# Mutating a nanobody against the toxin CcdB

The target was the toxin CcdB from an unclassified Bosea.

Target sequence: MAQYDVYEHPGERLRAEYPFVIDLQADLLSSFDTRVIVPLRRAELLPAIKRLNPSFTVDGIKVVLVPTEIVAIRRNLLGPPVTSLAKEHFAITAALDLMLTGI

Starting nanobody, numbered sequentially along the chain: DVQLVESGGGLVQAGGSLRLSCAASGFNSNTLYLYWGRQAPGKGREWVSFIELSSGRIAYASSVKGRFTISRDNAKNTLYLQMNNLKPEDTALYYCAKTEETDTGLERSWGQGTQVTVSS

All structures and binding outcomes here were predicted by computation, not measured.

## Step 1: Tyr35Leu

The binder's Tyr35, in CDR1, rested against target Pro80. With leucine there, the design ranked lower than the start. No reliable pose emerged, so contacts could not explain the loss.

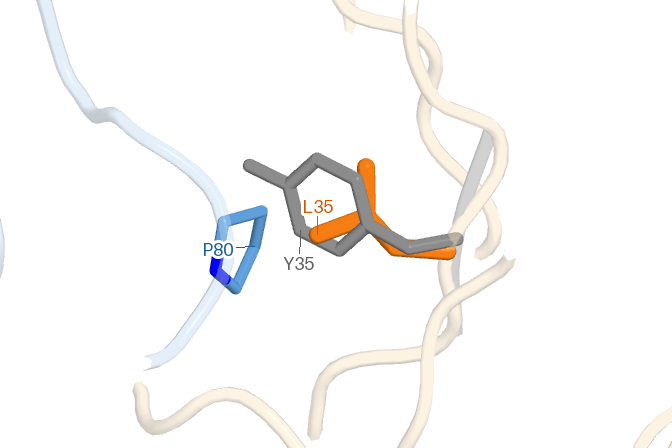
Tyr35Leu beside target Pro80, with the old side chain gray, the new one orange and the target blue. Each close-up shows one of several predicted models, with close polar atoms joined by dashes; the discussion ignores those that don't recur across predictions.

## Step 2: Thr104Gln

Thr104, in CDR3, grazed target Lys87. Glutamine was predicted to be neutral. It made equally little contact, and a new salt bridge from binder Arg45 to target Asp59 brought no evident benefit.

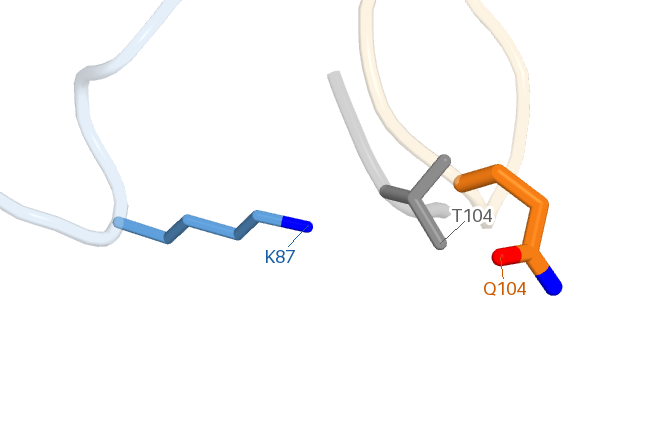
Thr104Gln beside target Lys87.

## Step 3: Thr99Val and Glu101Arg

In CDR3, Thr99 hydrogen-bonded to the backbone of target Pro81, while Glu101 had no steady partner. The double mutant ranked higher and became the running best.

Val99 only brushed Pro81, and Arg101 skimmed target Ala2, Asp5 and Ser84. Binder Tyr33 lost its packing on target Pro80, Leu106 its backbone bond to target Thr83, and Arg108 its salt bridge to target Glu8. Reversing a negative charge near Asp5 may have helped, but the contacts did not readily explain the gain.

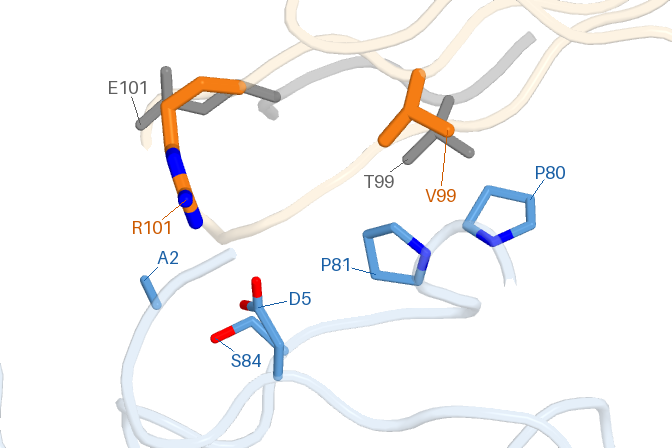
Thr99Val and Glu101Arg with target Ala2, Asp5, Pro80, Pro81 and Ser84.

## Step 4: Arg57Tyr

Arg57, in CDR2, lay against target Arg75, another positive side chain. Tyrosine was predicted to strengthen binding and was kept. It still packed against Arg75, which now formed a salt bridge with binder Glu52. The neutral ring probably preserved contact while removing repulsion.

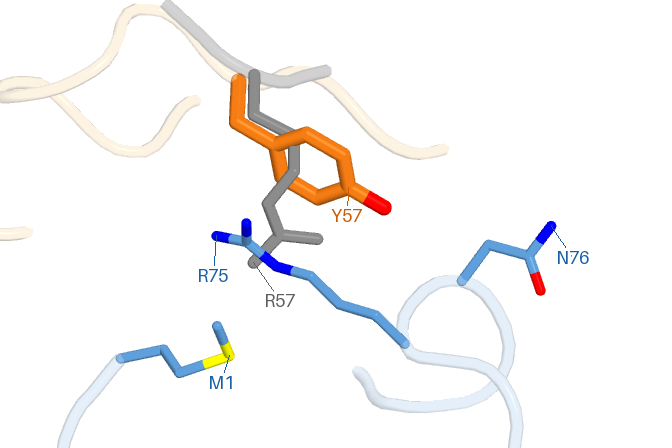
Arg57Tyr with target Met1, Arg75 and Asn76.

## Step 5: Tyr33Pro and Phe50Tyr

Tyr33, in CDR1, hydrogen-bonded to the target's Met1 backbone and leaned on its Pro81. Phe50, in CDR2, covered target Gly79 and Pro80. The pair of mutations ranked far lower. Tyr50 extended its packing to Pro81 and binder Arg101 paired with target Asp5, but Pro33 made no lasting contact. Proline may also have distorted the binder's backbone.

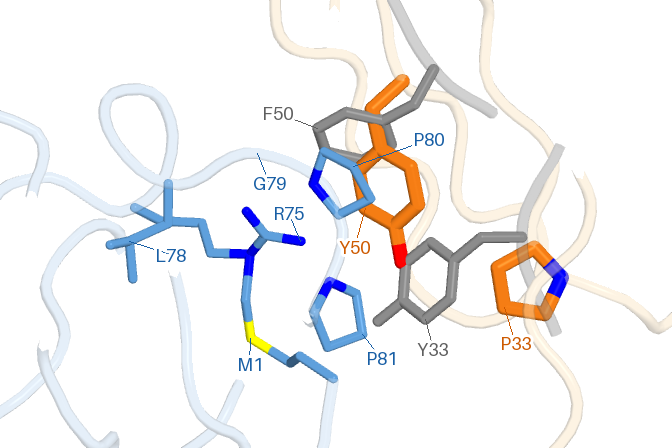
Tyr33Pro and Phe50Tyr with target Met1, Arg75 and Leu78 through Pro81.

## Step 6: Phe50Trp and Arg108Leu

Phe50 sat on target Gly79 and Pro80, while CDR3's Arg108 formed a salt bridge with target Asp59 and packed against target Val82. The mutations were predicted to be strongly deleterious. The complex could not be modelled with confidence, so crowding by tryptophan and loss of the charge pair remained guesses.

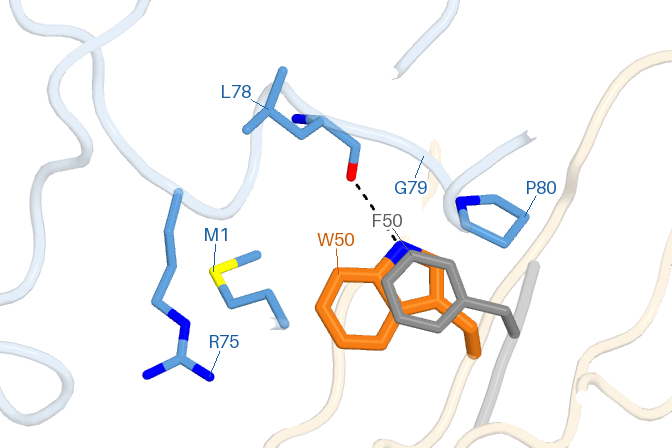
Phe50Trp with target Met1, Arg75 and Leu78 through Pro80.

## Step 7: Leu32Ala and Thr104Asp

Leu32, in CDR1, had no stable contact, and Thr104 just reached target Lys87. The ranking hardly moved. Neither replacement engaged the target any further, although binder Arg101 gained a salt bridge to target Asp5.

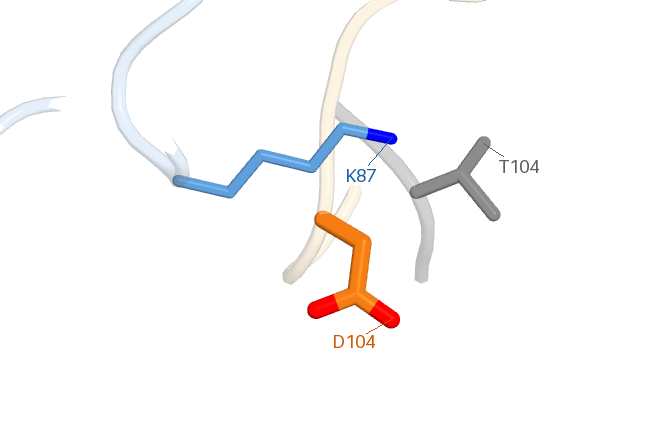
Thr104Asp beside target Lys87.

## Step 8: Tyr33Arg and Val99Gln

Tyr33 held the target's Met1 backbone and Pro81, which binder Val99 touched lightly. Together the mutations were predicted to weaken binding greatly. Yet Arg33 paired with target Asp5, Gln99 hydrogen-bonded to the Pro81 backbone, and both packed against that proline. The contacts did not explain the drop; perhaps burying two flexible polar side chains cost more than their bonds repaid.

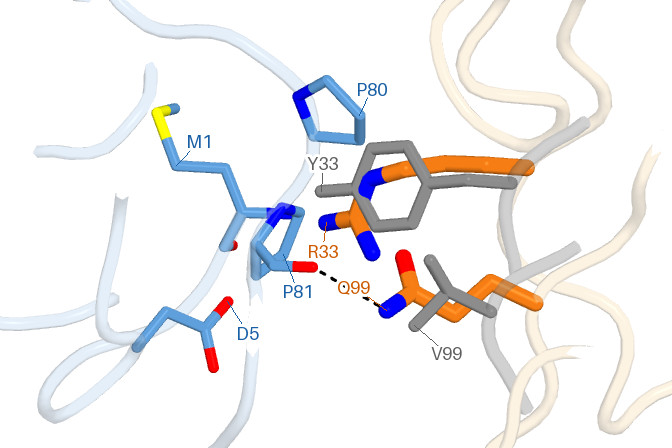
Tyr33Arg and Val99Gln with target Met1, Asp5, Pro80 and Pro81.

## Step 9: Tyr35Trp and Tyr57Gln

Binder Tyr35 and Tyr57 lay against target Pro80 and Arg75, respectively. This variant ranked lower. Trp35 retained the proline contact, whereas Gln57 scarcely reached the arginine. Either extra bulk at 35 or lost packing at 57 could have been responsible.

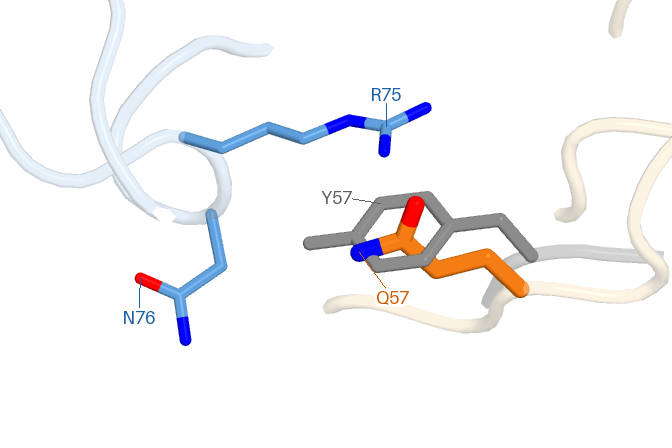
Tyr57Gln with target Arg75 and Asn76.

## Step 10: Tyr33Val and Phe50Leu

Tyr33 engaged target Met1 and Pro81, and Phe50 target Gly79 and Pro80. Shrinking both was predicted to be neutral. Val33 only grazed the two prolines, but Leu50 kept the ring's contacts. Binder Tyr57 gained a hydrogen bond to the target's Asn76 backbone and binder Val99 settled against Pro81, possibly compensating.

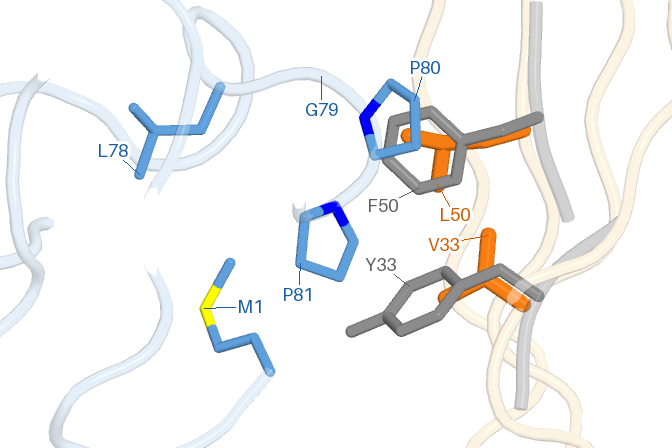
Tyr33Val and Phe50Leu with target Met1 and Leu78 through Pro81.

## Step 11: Leu32Tyr and Thr104Asp

Leu32 still lacked a steady partner, and Thr104 only brushed target Lys87. This combination was predicted to be beneficial and became the running best.

Tyr32 hydrogen-bonded to the target's Met1 and Ala2 backbones and to its Asp5, and packed against its Pro81. Asp104 formed a salt bridge with Lys87, and binder Tyr33 regained target Pro80. Since the neutral variant of step 7 differed only in having Ala32, the gain depended on the tyrosine, whose ring probably carried a hydroxyl within reach of unused polar groups.

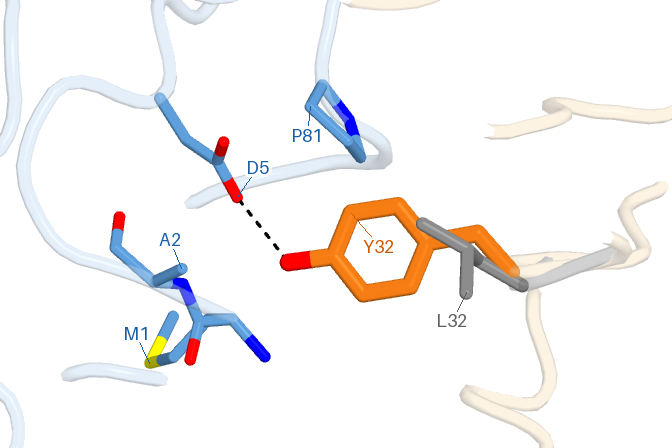
Leu32Tyr with target Met1, Ala2, Asp5 and Pro81.

## Step 12: Tyr33Met and Glu52Asp

Tyr33 now lay across target Pro80 and Pro81, while CDR2's Glu52 bonded to the target's Met1 backbone and Arg75. The double mutant ranked far lower. Met33 kept both prolines and Asp52 kept Met1, but the Arg75 salt bridge disappeared and binder Phe50 left Pro80. Those losses may have outweighed a new bridge from binder Arg101 to target Asp5.

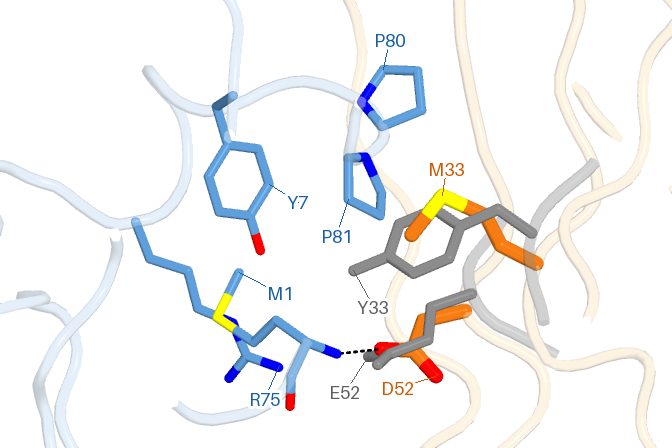
Tyr33Met and Glu52Asp with target Met1, Tyr7, Arg75, Pro80 and Pro81.

## Step 13: Tyr32Thr and Tyr35Met

Tyr32 contacted target Met1, Ala2, Asp5 and Pro81, and Tyr35 target Pro80. Replacing both was predicted to weaken binding. Met35 stayed on Pro80, but Thr32 had no steady contact. Binder Tyr33 left Pro80, and binder Arg108 traded target Asp59 and Val82 for a bond to the Pro81 backbone. These losses probably mattered more than binder Arg101 picking up Asp5.

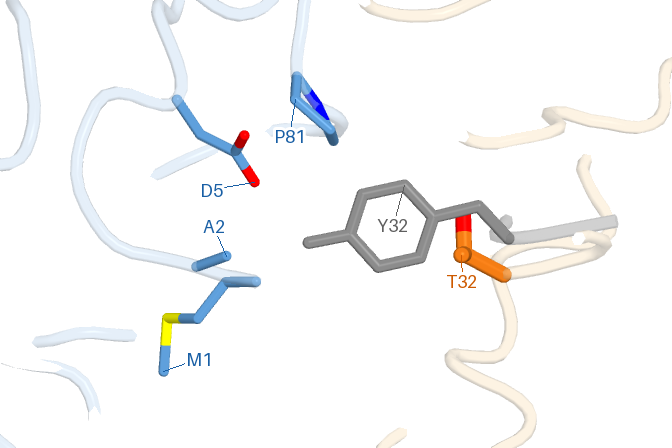
Tyr32Thr with target Met1, Ala2, Asp5 and Pro81.

## Step 14: Ser54Lys and Asp104Gly

Ser54, in CDR2, had no regular partner, while Asp104 paired with target Lys87. The variant ranked level with the running best. Lys54 stayed free, Gly104 gave up the salt bridge, and binder Tyr32 added packing against target Asp5. The Lys87 bridge therefore seemed dispensable.

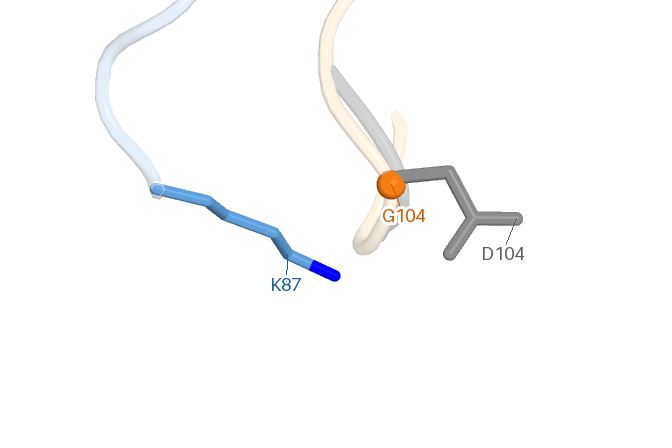
Asp104Gly beside target Lys87.

## Step 15: Leu106Asn

Leu106, in CDR3, nestled against target Pro81, Thr83 and Ser84. Asparagine was predicted to be deleterious. It hydrogen-bonded to target Asp5 but packed only against Thr83, suggesting that nonpolar coverage was worth more here than another polar bond.

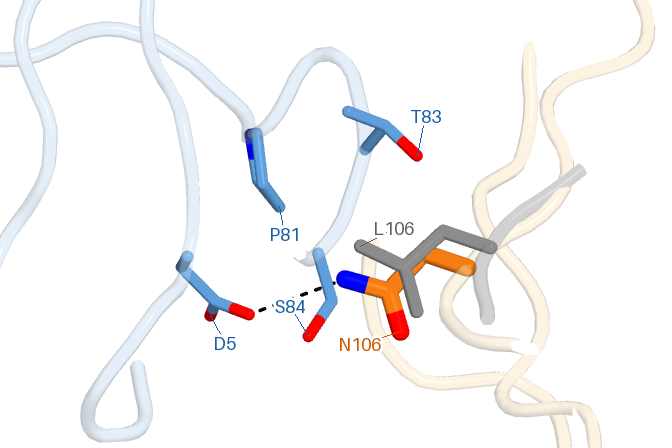
Leu106Asn with target Asp5, Pro81, Thr83 and Ser84.

## Step 16: Tyr35Leu and Gly105Leu

Tyr35 rested on target Pro80, and CDR3's Gly105 made no consistent contact. The design ranked lower. Leu35 still met Pro80 and Leu105 found no partner, while binder Arg101 and Asp104 gained contacts with target Asp5 and Ala86, respectively. None of this explained the loss, though it echoed Tyr35Leu alone in step 1.

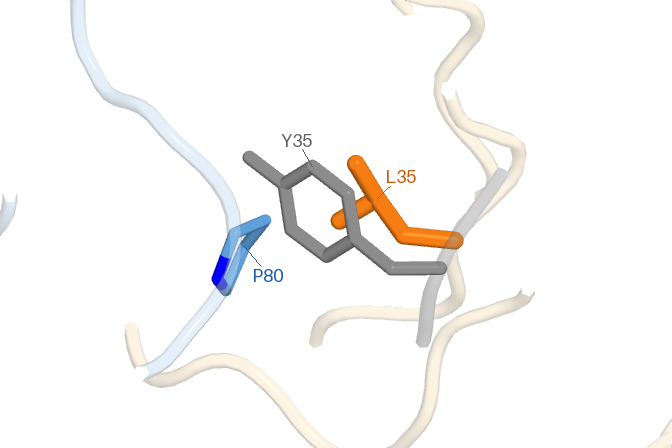
Tyr35Leu beside target Pro80.

## Step 17: Tyr32Phe and Asp103Leu

Tyr32 bonded to target Met1, Ala2 and Asp5 and touched target Pro81, while Asp103, in CDR3, made a backbone hydrogen bond with target Lys87. Predicted binding weakened. Phe32 merely packed against Met1 and Leu103 lost contact, although binder Arg101 paired with Asp5. The missing hydroxyl was a plausible cause, but its effect was not isolated.

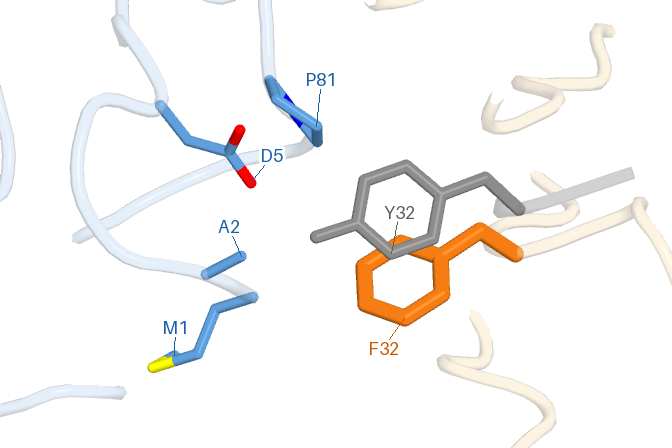
Tyr32Phe with target Met1, Ala2, Asp5 and Pro81.

## Step 18: Tyr32Lys and Glu52Arg

Tyr32 engaged the target's N-terminal residues and Pro81, and Glu52 its Met1 and Arg75. The two basic replacements ranked far lower. Lys32 made no stable contact, Arg52 put a positive charge beside Arg75, and binder Tyr57 came off that arginine. Repulsion probably compounded the lost hydrogen bonds, despite binder Arg101 again bridging to target Asp5.

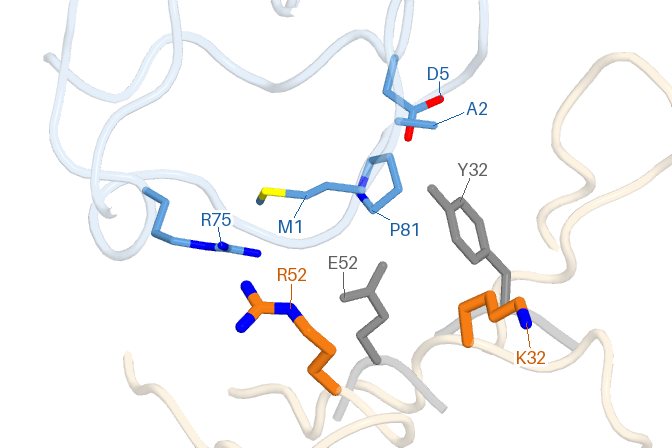
Tyr32Lys and Glu52Arg with target Met1, Ala2, Asp5, Arg75 and Pro81.

## Step 19: Glu52Asp

Glu52 linked the target's Met1 backbone and Arg75. Shortening it was predicted to be neutral, leaving the running best unchanged. Asp52 kept both interactions, and binder Ser54 added a bond to the Met1 backbone. The large loss in step 12 thus probably arose from Tyr33Met or from the combination.

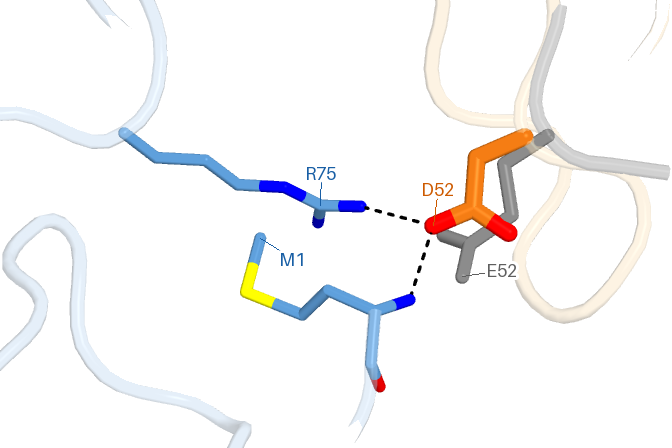
Glu52Asp with target Met1 and Arg75.

## The design with Leu32Tyr, Arg57Tyr, Thr99Val, Glu101Arg and Thr104Asp

The overall best came from step 11 and included the mutations of steps 3 and 4. It ranked far higher than the start, with moderate confidence in its predicted interface.

Final sequence: DVQLVESGGGLVQAGGSLRLSCAASGFNSNTYYLYWGRQAPGKGREWVSFIELSSGYIAYASSVKGRFTISRDNAKNTLYLQMNNLKPEDTALYYCAKVERTDDGLERSWGQGTQVTVSS

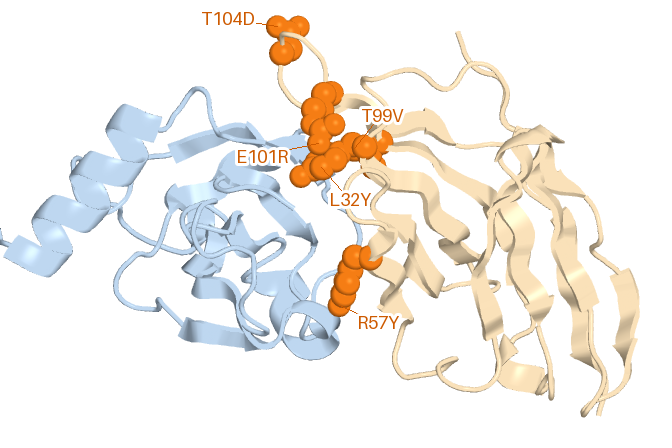
The final complex, with the target pale blue, the binder pale orange and the mutated side chains as orange spheres.

## What CcdB wants from a binder

The predictions favored nonpolar cover over target Leu78 through Pro81, supplied by binder Tyr33, Tyr35, Trp47 and Phe50, with Leu106 extending it to target Thr83 and Ser84. Every variant replacing Tyr35 ranked lower, whereas valine at 33 with leucine at 50 was tolerated.

Around that patch, they favored tyrosine at binder position 32 to bond with target Met1, Ala2 and Asp5, and an acid at 52 with a neutral ring at 57 facing target Arg75. Binder Arg108 supplied a positive charge for target Asp59, though it was never mutated alone. Binder Val99 and Arg101 were favored as a pair, while the acid at 104 appeared optional.

The predictions argued against positive charge beside target Arg75 and against asparagine at binder position 106. Proline, arginine and methionine at 33 also looked risky, although each came with a second mutation. Extra salt bridges to target Asp5 often appeared in lower-ranked designs, so they were no reason to give up existing packing or hydrogen bonds.